The target was an mRNA interferase from Actinomycetes.

Target sequence: MSQSRLAPWQVWLVDFGNPVGHEEGGVRPAVVVGSTAHCRFPIGMAIVVPLTSRDRGLEHHVRIDSPASGLARPSWARTEDLTAVSTERFRRQQPLGTASSDEIARLSEWLREMVAFTP

Starting antibody Fv, numbered sequentially along each chain: VH: QVQLVESGGGVVRPGRSLRLSCAASGFTFSKSKMNWVRQAPGKGLEWVAYIESSGNTKYYRDSVKGRFTISRDDSKNTLYLQMNSLRTEDTAVYYCARILEIKDDDGNYSAVIAVWGLGTTVTVSS VL: DIVMTQSPLSLSVTPGEPASISCRSSQSLVDFFGYINLDWYLQKPGHSPQLLIYLASRRFSGVPDRFSGSGSGTEYTLKISRVEAEDVGVYYCMQGLQYPYTFGQGTKLEIK

The predicted pose of the binder on its target:
Amino acid sequence: MSQSRLAPWQVWLVDFGNPVGHEEGGVRPAVVVGSTAHCRFPIGMAIVVPLTSRDRGLEHHVRIDSPASGLARPSWARTEDLTAVSTERFRRQQPLGTASSDEIARLSEWLREMVAFTP
Amino acid sequence: QVQLVESGGGVVRPGRSLRLSCAASGFTFSKSKMNWVRQAPGKGLEWVAYIESSGNTKYYRDSVKGRFTISRDDSKNTLYLQMNSLRTEDTAVYYCARILEIKDDDGNYSAVIAVWGLGTTVTVSS
Amino acid sequence: DIVMTQSPLSLSVTPGEPASISCRSSQSLVDFFGYINLDWYLQKPGHSPQLLIYLASRRFSGVPDRFSGSGSGTEYTLKISRVEAEDVGVYYCMQGLQYPYTFGQGTKLEIK
């Protein structure tokens, strides 16, 4: 039984487990932000950004609320919480949906601020 | 006050086109998500299409996908529905509707279809 | 698509008496954050729909407190504690959990 192929910008339901410190814990939606190349590595890992339903008014918490996302309510992707997880933490066989082009653009913009790309 | 007024309805034969307009006033249209919802004669409500505030994200019910195009012109505070290849099943009163976002005490939002226009009638018949 | 089923489809009520309208969904309307995505609308004769209740139980601004909503999972109820003449019209439930948003068939409320 094949699982749905992992791809960038998909929204999945993910079990983050028990948090340590200021980590987000529990089962919540997350957006896959790993590249196509990373998603296709046969390693069972995904790079994700967790979502929260709470708006804290922070610009780097990117709003996800498009119909295609599969989310029933406005949600915020906490780009500073970018993390890698095992796909065994996924709680569905299919993604909930996919982020829209506007949401992807904003996510990409803020992820560049959260990751050290400069040599 | 907040107002949505549709226009452009009429009687047309199957296969023809119509363009509906919805004039908005009393709120910041450019920041609002908008919908079209229709109601066939003597029938219930049926959601048709959605457009995001930027205009870039659009979503349609399957029965109209490929035939209808939702669009907006924020400089004119106007929402549009271009309806091509009309069928008798498209006969309905068409409402434009605004999504209102309601924030609770914990900072969580709910998005509801709260403001409805007056409706415009589209009749598709031979 | 999520199917929404209302009962009864028609209701005649004596003024001042209570009314109750049921709505069932083909799947749970509770989202991943625990919110119930069920809204109630009234369409008065000759008018466009107006929002009454959102999130199953929350009254929209300006809606009289004689209107109340309850329910969870797949079963929901709208209650009117004392029906008034202005309450006549067709009541719709709507799910906002996922697109396409879908409505119940409507319940026509009339005064005896």

All structures and outcomes here were computed from models of the interface, not measured.

## Round 1: heavy-chain K33D and T57Y

Heavy-chain K33D in CDR-H1 and T57Y in CDR-H2 were together predicted to be harmful. K33 had formed a salt bridge with target D65, despite lying near positive R63, and T57 had rested against target S100. The variant could not be placed reliably, although an aspartate facing D65 would plausibly repel it. The starting design remained the incumbent.

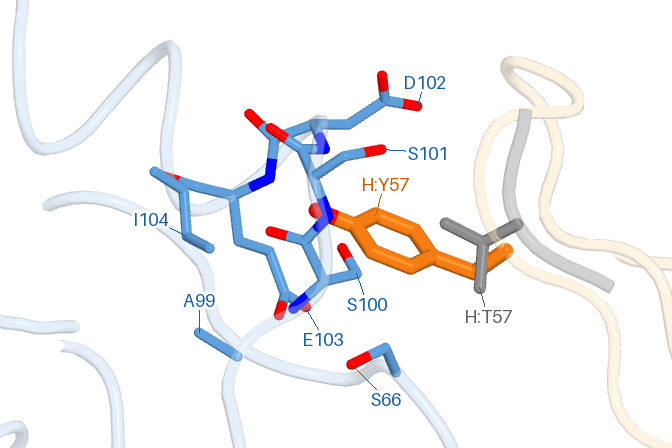
Heavy-chain T57Y overlaid on the earlier pose, with the old side chain gray, the new one orange and target residues, including S100 and D102, blue. The close-ups each come from a single predicted structure, whose polar contacts are dashed; some don't hold up in repeat predictions, and the text doesn't count them.

## Round 2: heavy-chain Y109H and S110E

The prediction for heavy-chain Y109H with S110E, both in CDR-H3, was also harmful. Y109 had packed against target D55, P74 and W76 and made a backbone hydrogen bond to R73, which S110 only grazed. No dependable pose emerged, so lost packing was only a possible explanation.

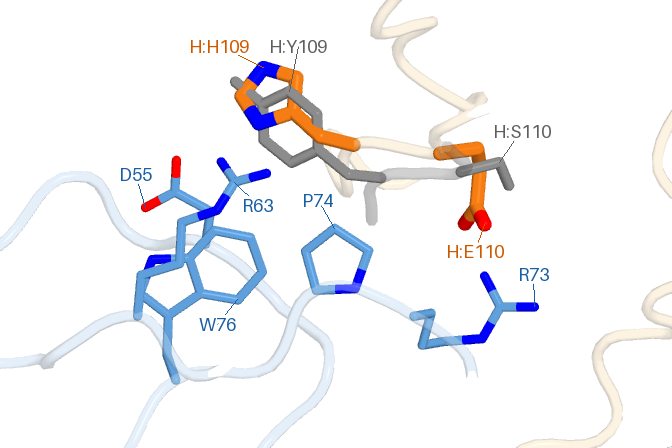
Heavy-chain Y109H and S110E overlaid on the earlier pose, near target D55, R73, P74 and W76.

## Round 3: heavy-chain Y109V and A111W

Heavy-chain Y109V with A111W was predicted to be very helpful, and this variant became the incumbent. V109 gave up packing against target D55, kept the R73, P74 and W76 contacts, and added a backbone-to-backbone hydrogen bond with S53. Where A111 had scarcely reached target P74, W111 lay against D65, A72, R73 and P74.

Elsewhere, heavy-chain K103 gained a hydrogen bond to the target D55 backbone, while heavy-chain S54 lost one to target D102. The tryptophan probably covered unused surface while the β-branched valine favored an extended backbone, but their contributions could not be separated.

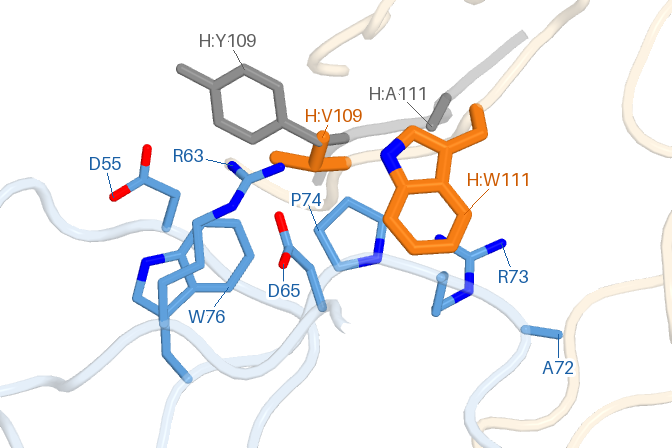
Heavy-chain Y109V and A111W beside target D65, A72, R73, P74 and W76.

## Round 4: heavy-chain V109Y, light-chain Y35D

Combining the heavy-chain reversion V109Y with light-chain Y35D in CDR-L1 was predicted to be very harmful. V109 had bonded to the target S53 backbone, and Y35 had leaned on target R73. The variant had no trustworthy pose. Either added bulk in CDR-H3 or loss of the light-chain ring could have been responsible.

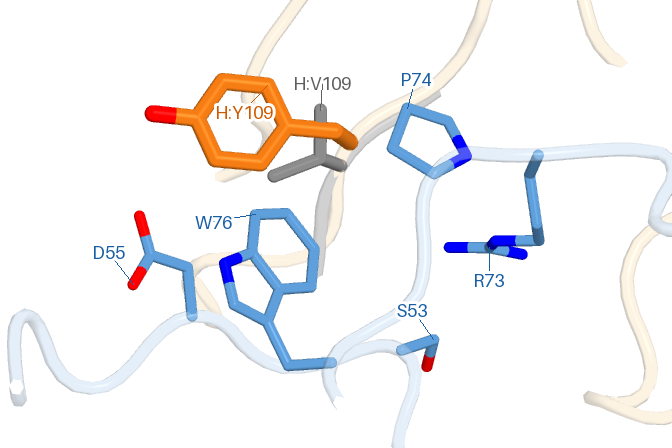
Heavy-chain V109Y with target S53, D55, R73, P74 and W76.

## Round 5: heavy-chain K103R and S110W

Two CDR-H3 mutations, heavy-chain K103R and S110W, were predicted to do harm. R103 kept the salt bridge and packing with target D55 but not the hydrogen bond to its backbone. W110 replaced serine's hydrogen bond to target R73 with packing. Heavy-chain V109 also lost its bond to target S53, and light-chain D31 its salt bridge to target R73, suggesting that the larger side chains disturbed a polar network.

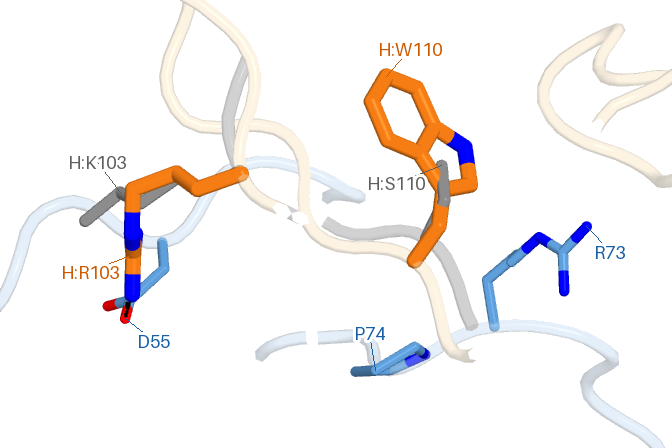
Heavy-chain K103R and S110W near target D55, R73 and P74.

## Round 6: heavy-chain V109F, light-chain G96W

A strongly harmful effect was predicted for heavy-chain V109F with light-chain G96W in CDR-L3. F109 still packed against target P74 and W76 but lost the backbone bond with S53. W96, like the glycine, merely brushed target A72. Heavy-chain K103 and G107 lost their hydrogen bonds to the target D55 backbone, so the added bulk may have unseated CDR-H3, despite new hydrogen bonds elsewhere.

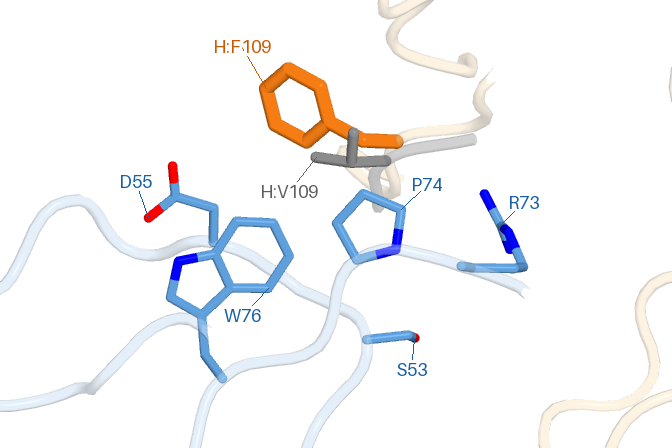
Heavy-chain V109F beside target S53, D55, P74 and W76.

## Round 7: heavy-chain Y50M, light-chain Y35Q

Heavy-chain Y50M in CDR-H2 and light-chain Y35Q were predicted to be helpful, and both were carried forward. Y50 had packed against target P67; M50 made no lasting target contact, and heavy-chain E52 met the proline instead. Q35 preserved the packing against target R73, which gained a hydrogen bond from light-chain N37.

Target D65 lost its salt bridge with heavy-chain K33, but also its unfavorable proximity to heavy-chain E101. The benefit may therefore have come from rearranged neighbors.

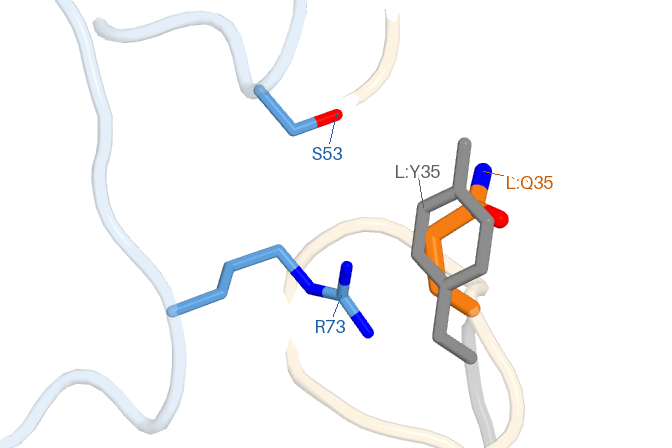
Light-chain Y35Q with target S53 and R73.

## Round 8: light-chain F32D and Q35Y

In CDR-L1, light-chain F32D and the reversion Q35Y were predicted to be helpful and gave a new incumbent. F32 had lain against target L13, P29, R92 and L96. D32 turned the R92 contact into a salt bridge and kept the other three, so an acid seemed to suit this arginine-bordered hydrophobic patch. Y35 packed against target R73, although the hydrogen bond from light-chain N37 disappeared.

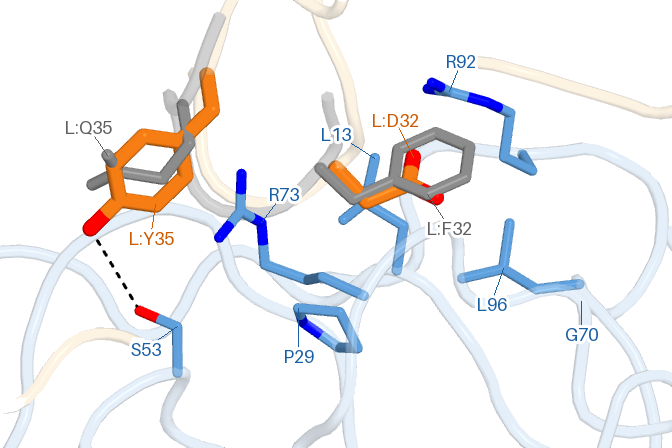
Light-chain F32D and Q35Y among target L13, P29, R73, R92 and L96.

## Round 9: heavy-chain E101L and W111P

Heavy-chain E101L with W111P was predicted to be severely harmful. In CDR-H3, E101 had supplied a salt bridge to target R63, and W111 had covered target D65 and A72 through P74. The model found no convincing pose. Leucine cannot pair with a charge, and proline offers little surface while constraining the backbone, so both may have contributed.

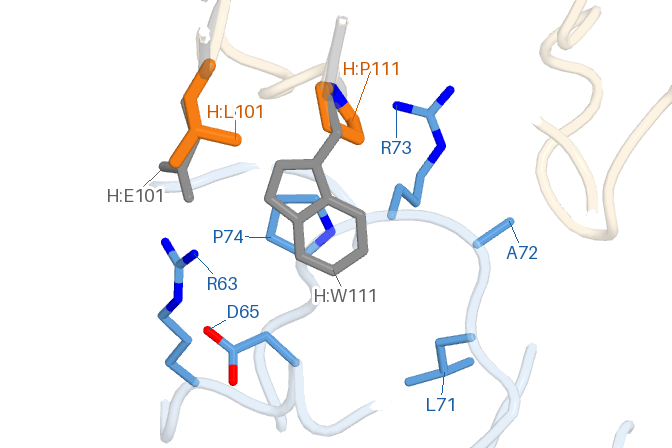
Heavy-chain E101L and W111P overlaid on the earlier pose, near target R63, D65, A72 and P74.

## Round 10: heavy-chain N108Q, light-chain D32W

Pairing heavy-chain N108Q in CDR-H3 with light-chain D32W came out as very harmful in the prediction. Q108 retained the hydrogen bond and packing with target S53 and also reached R54. W32 covered target L13, P29, R92 and L96 and bonded to the G70 backbone, but gave up the R92 salt bridge. That loss may have mattered, though the otherwise richer contacts did not explain so large a decline.

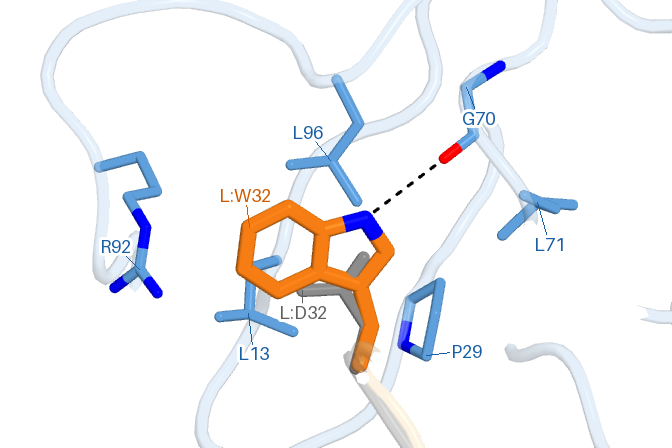
Light-chain D32W with target L13, P29, G70, R92 and L96.

## Round 11: heavy-chain W111Y, light-chain Y35K

Heavy-chain W111Y and light-chain Y35K were predicted to be highly harmful, and the antibody shifted on the target. Y111 bonded to the target D55 backbone in place of tryptophan's broad packing. K35 lost tyrosine's contact with target R73, possibly through charge repulsion. Heavy-chain E52 and T57 left target P67, and E52 replaced heavy-chain E101 as the salt-bridge partner of target R63.

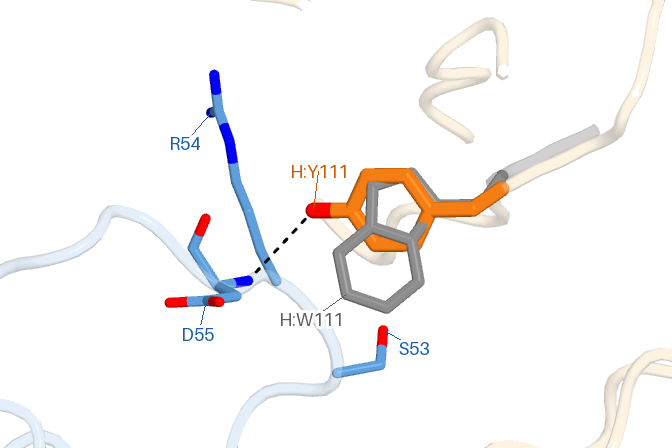
Heavy-chain W111Y near target S53, R54 and D55, with the old binder overlaid on the new pose.

## Round 12: heavy-chain S110T, light-chain D31F

Heavy-chain S110T with light-chain D31F was predicted to be harmless but no real gain, so the incumbent stayed. T110, which also carries a hydroxyl, kept the hydrogen bond to target R73. F31 exchanged a salt bridge with target R73 for packing against R92 and L96. Light-chain D32 switched its own salt bridge from target R92 to R73, perhaps compensating, while heavy-chain V109 lost its backbone bond to R73.

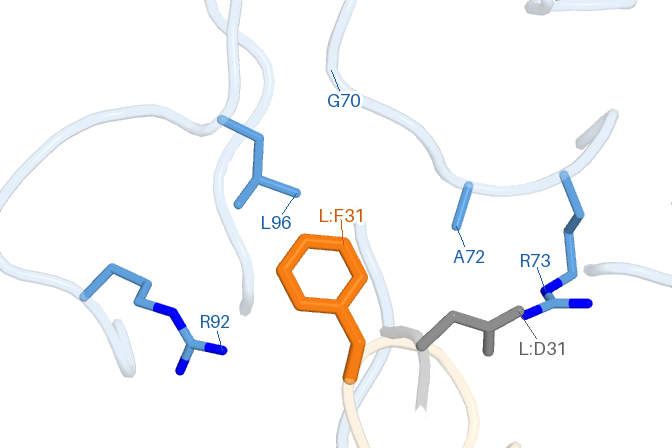
Light-chain D31F beside target A72, R73, R92 and L96.

## Round 13: heavy-chain G107T and W111I

Substantial harm was predicted from heavy-chain G107T with W111I. G107 had shared a backbone hydrogen bond with target D55, and W111 had spanned target D65 and A72 through P74. The variant's placement was too uncertain to assign contacts. Threonine may have restricted a turn that glycine allowed, and isoleucine lacks tryptophan's flat face.

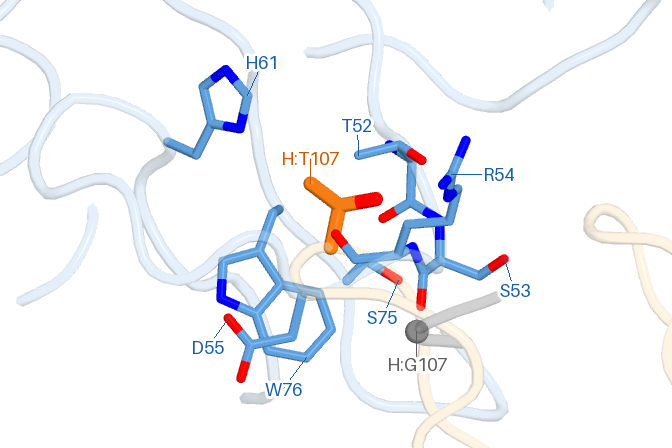
Heavy-chain G107T overlaid on the earlier pose, near target S53, R54, D55 and W76.

## Round 14: light-chain Y35D and L55Q

Light-chain Y35D, together with L55Q in CDR-L2, was predicted to be very harmful. D35 still packed against target R73 and added a salt bridge to it, while position 55 hardly reached R73 before or after. Heavy-chain S110, however, lost its hydrogen bond to that arginine. The new charge may have drawn R73 away, but the contacts left the size of the effect unexplained.

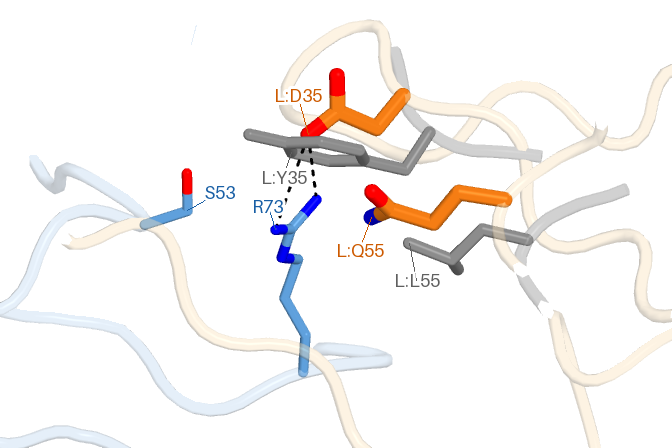
Light-chain Y35D and L55Q with target S53 and R73.

## What the predictions favored

The round 8 variant was the best overall, with a confidently modelled interface predicted to be far better than the starting one. It carried heavy-chain Y50M, Y109V and A111W and light-chain F32D.

Final sequence: VH: QVQLVESGGGVVRPGRSLRLSCAASGFTFSKSKMNWVRQAPGKGLEWVAMIESSGNTKYYRDSVKGRFTISRDDSKNTLYLQMNSLRTEDTAVYYCARILEIKDDDGNVSWVIAVWGLGTTVTVSS VL: DIVMTQSPLSLSVTPGEPASISCRSSQSLVDDFGYINLDWYLQKPGHSPQLLIYLASRRFSGVPDRFSGSGSGTEYTLKISRVEAEDVGVYYCMQGLQYPYTFGQGTKLEIK

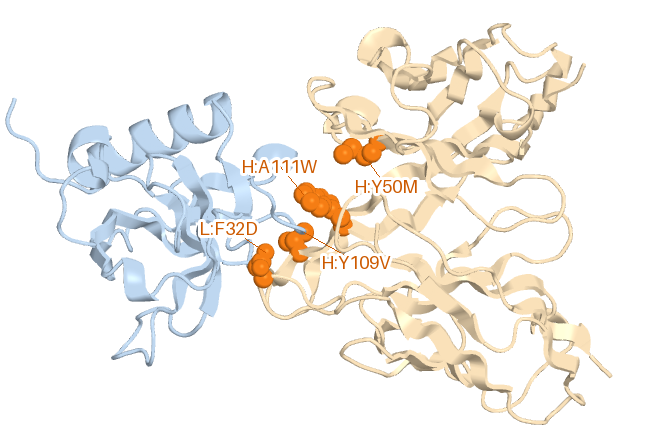
The final complex, with the target pale blue, the binder pale orange and side chains that differ from the start as orange spheres.

Mutations always came in pairs, so preferences at single positions remained inferences. In heavy-chain CDR-H3, the predictions favored a broad tryptophan at 111 over target D65 and A72 through P74, a compact valine at 109, and a small hydroxyl side chain at 110 for target R73. Heavy-chain K103, D106, G107 and N108 held the target's S53 to D55 loop, largely through hydrogen bonds involving backbone atoms. Heavy-chain E101 paired with target R63, while heavy-chain E52, T57 and Y59 covered target P67 without needing a ring at 50.

On the light chain, the predictions favored acids at 31 and 32 facing target R73 and R92, although phenylalanine was tolerated at 31. Light-chain F33 and Y35 supplied packing around target R73, with glutamine also workable at 35.

The changes to avoid were rings at heavy-chain 109, smaller replacements for heavy-chain W111, bulk or an acid at heavy-chain 110, tryptophan at light-chain 32, and either charge at light-chain 35. Preserving the network around target S53, D55 and R73 appeared to matter more than simply adding contacts.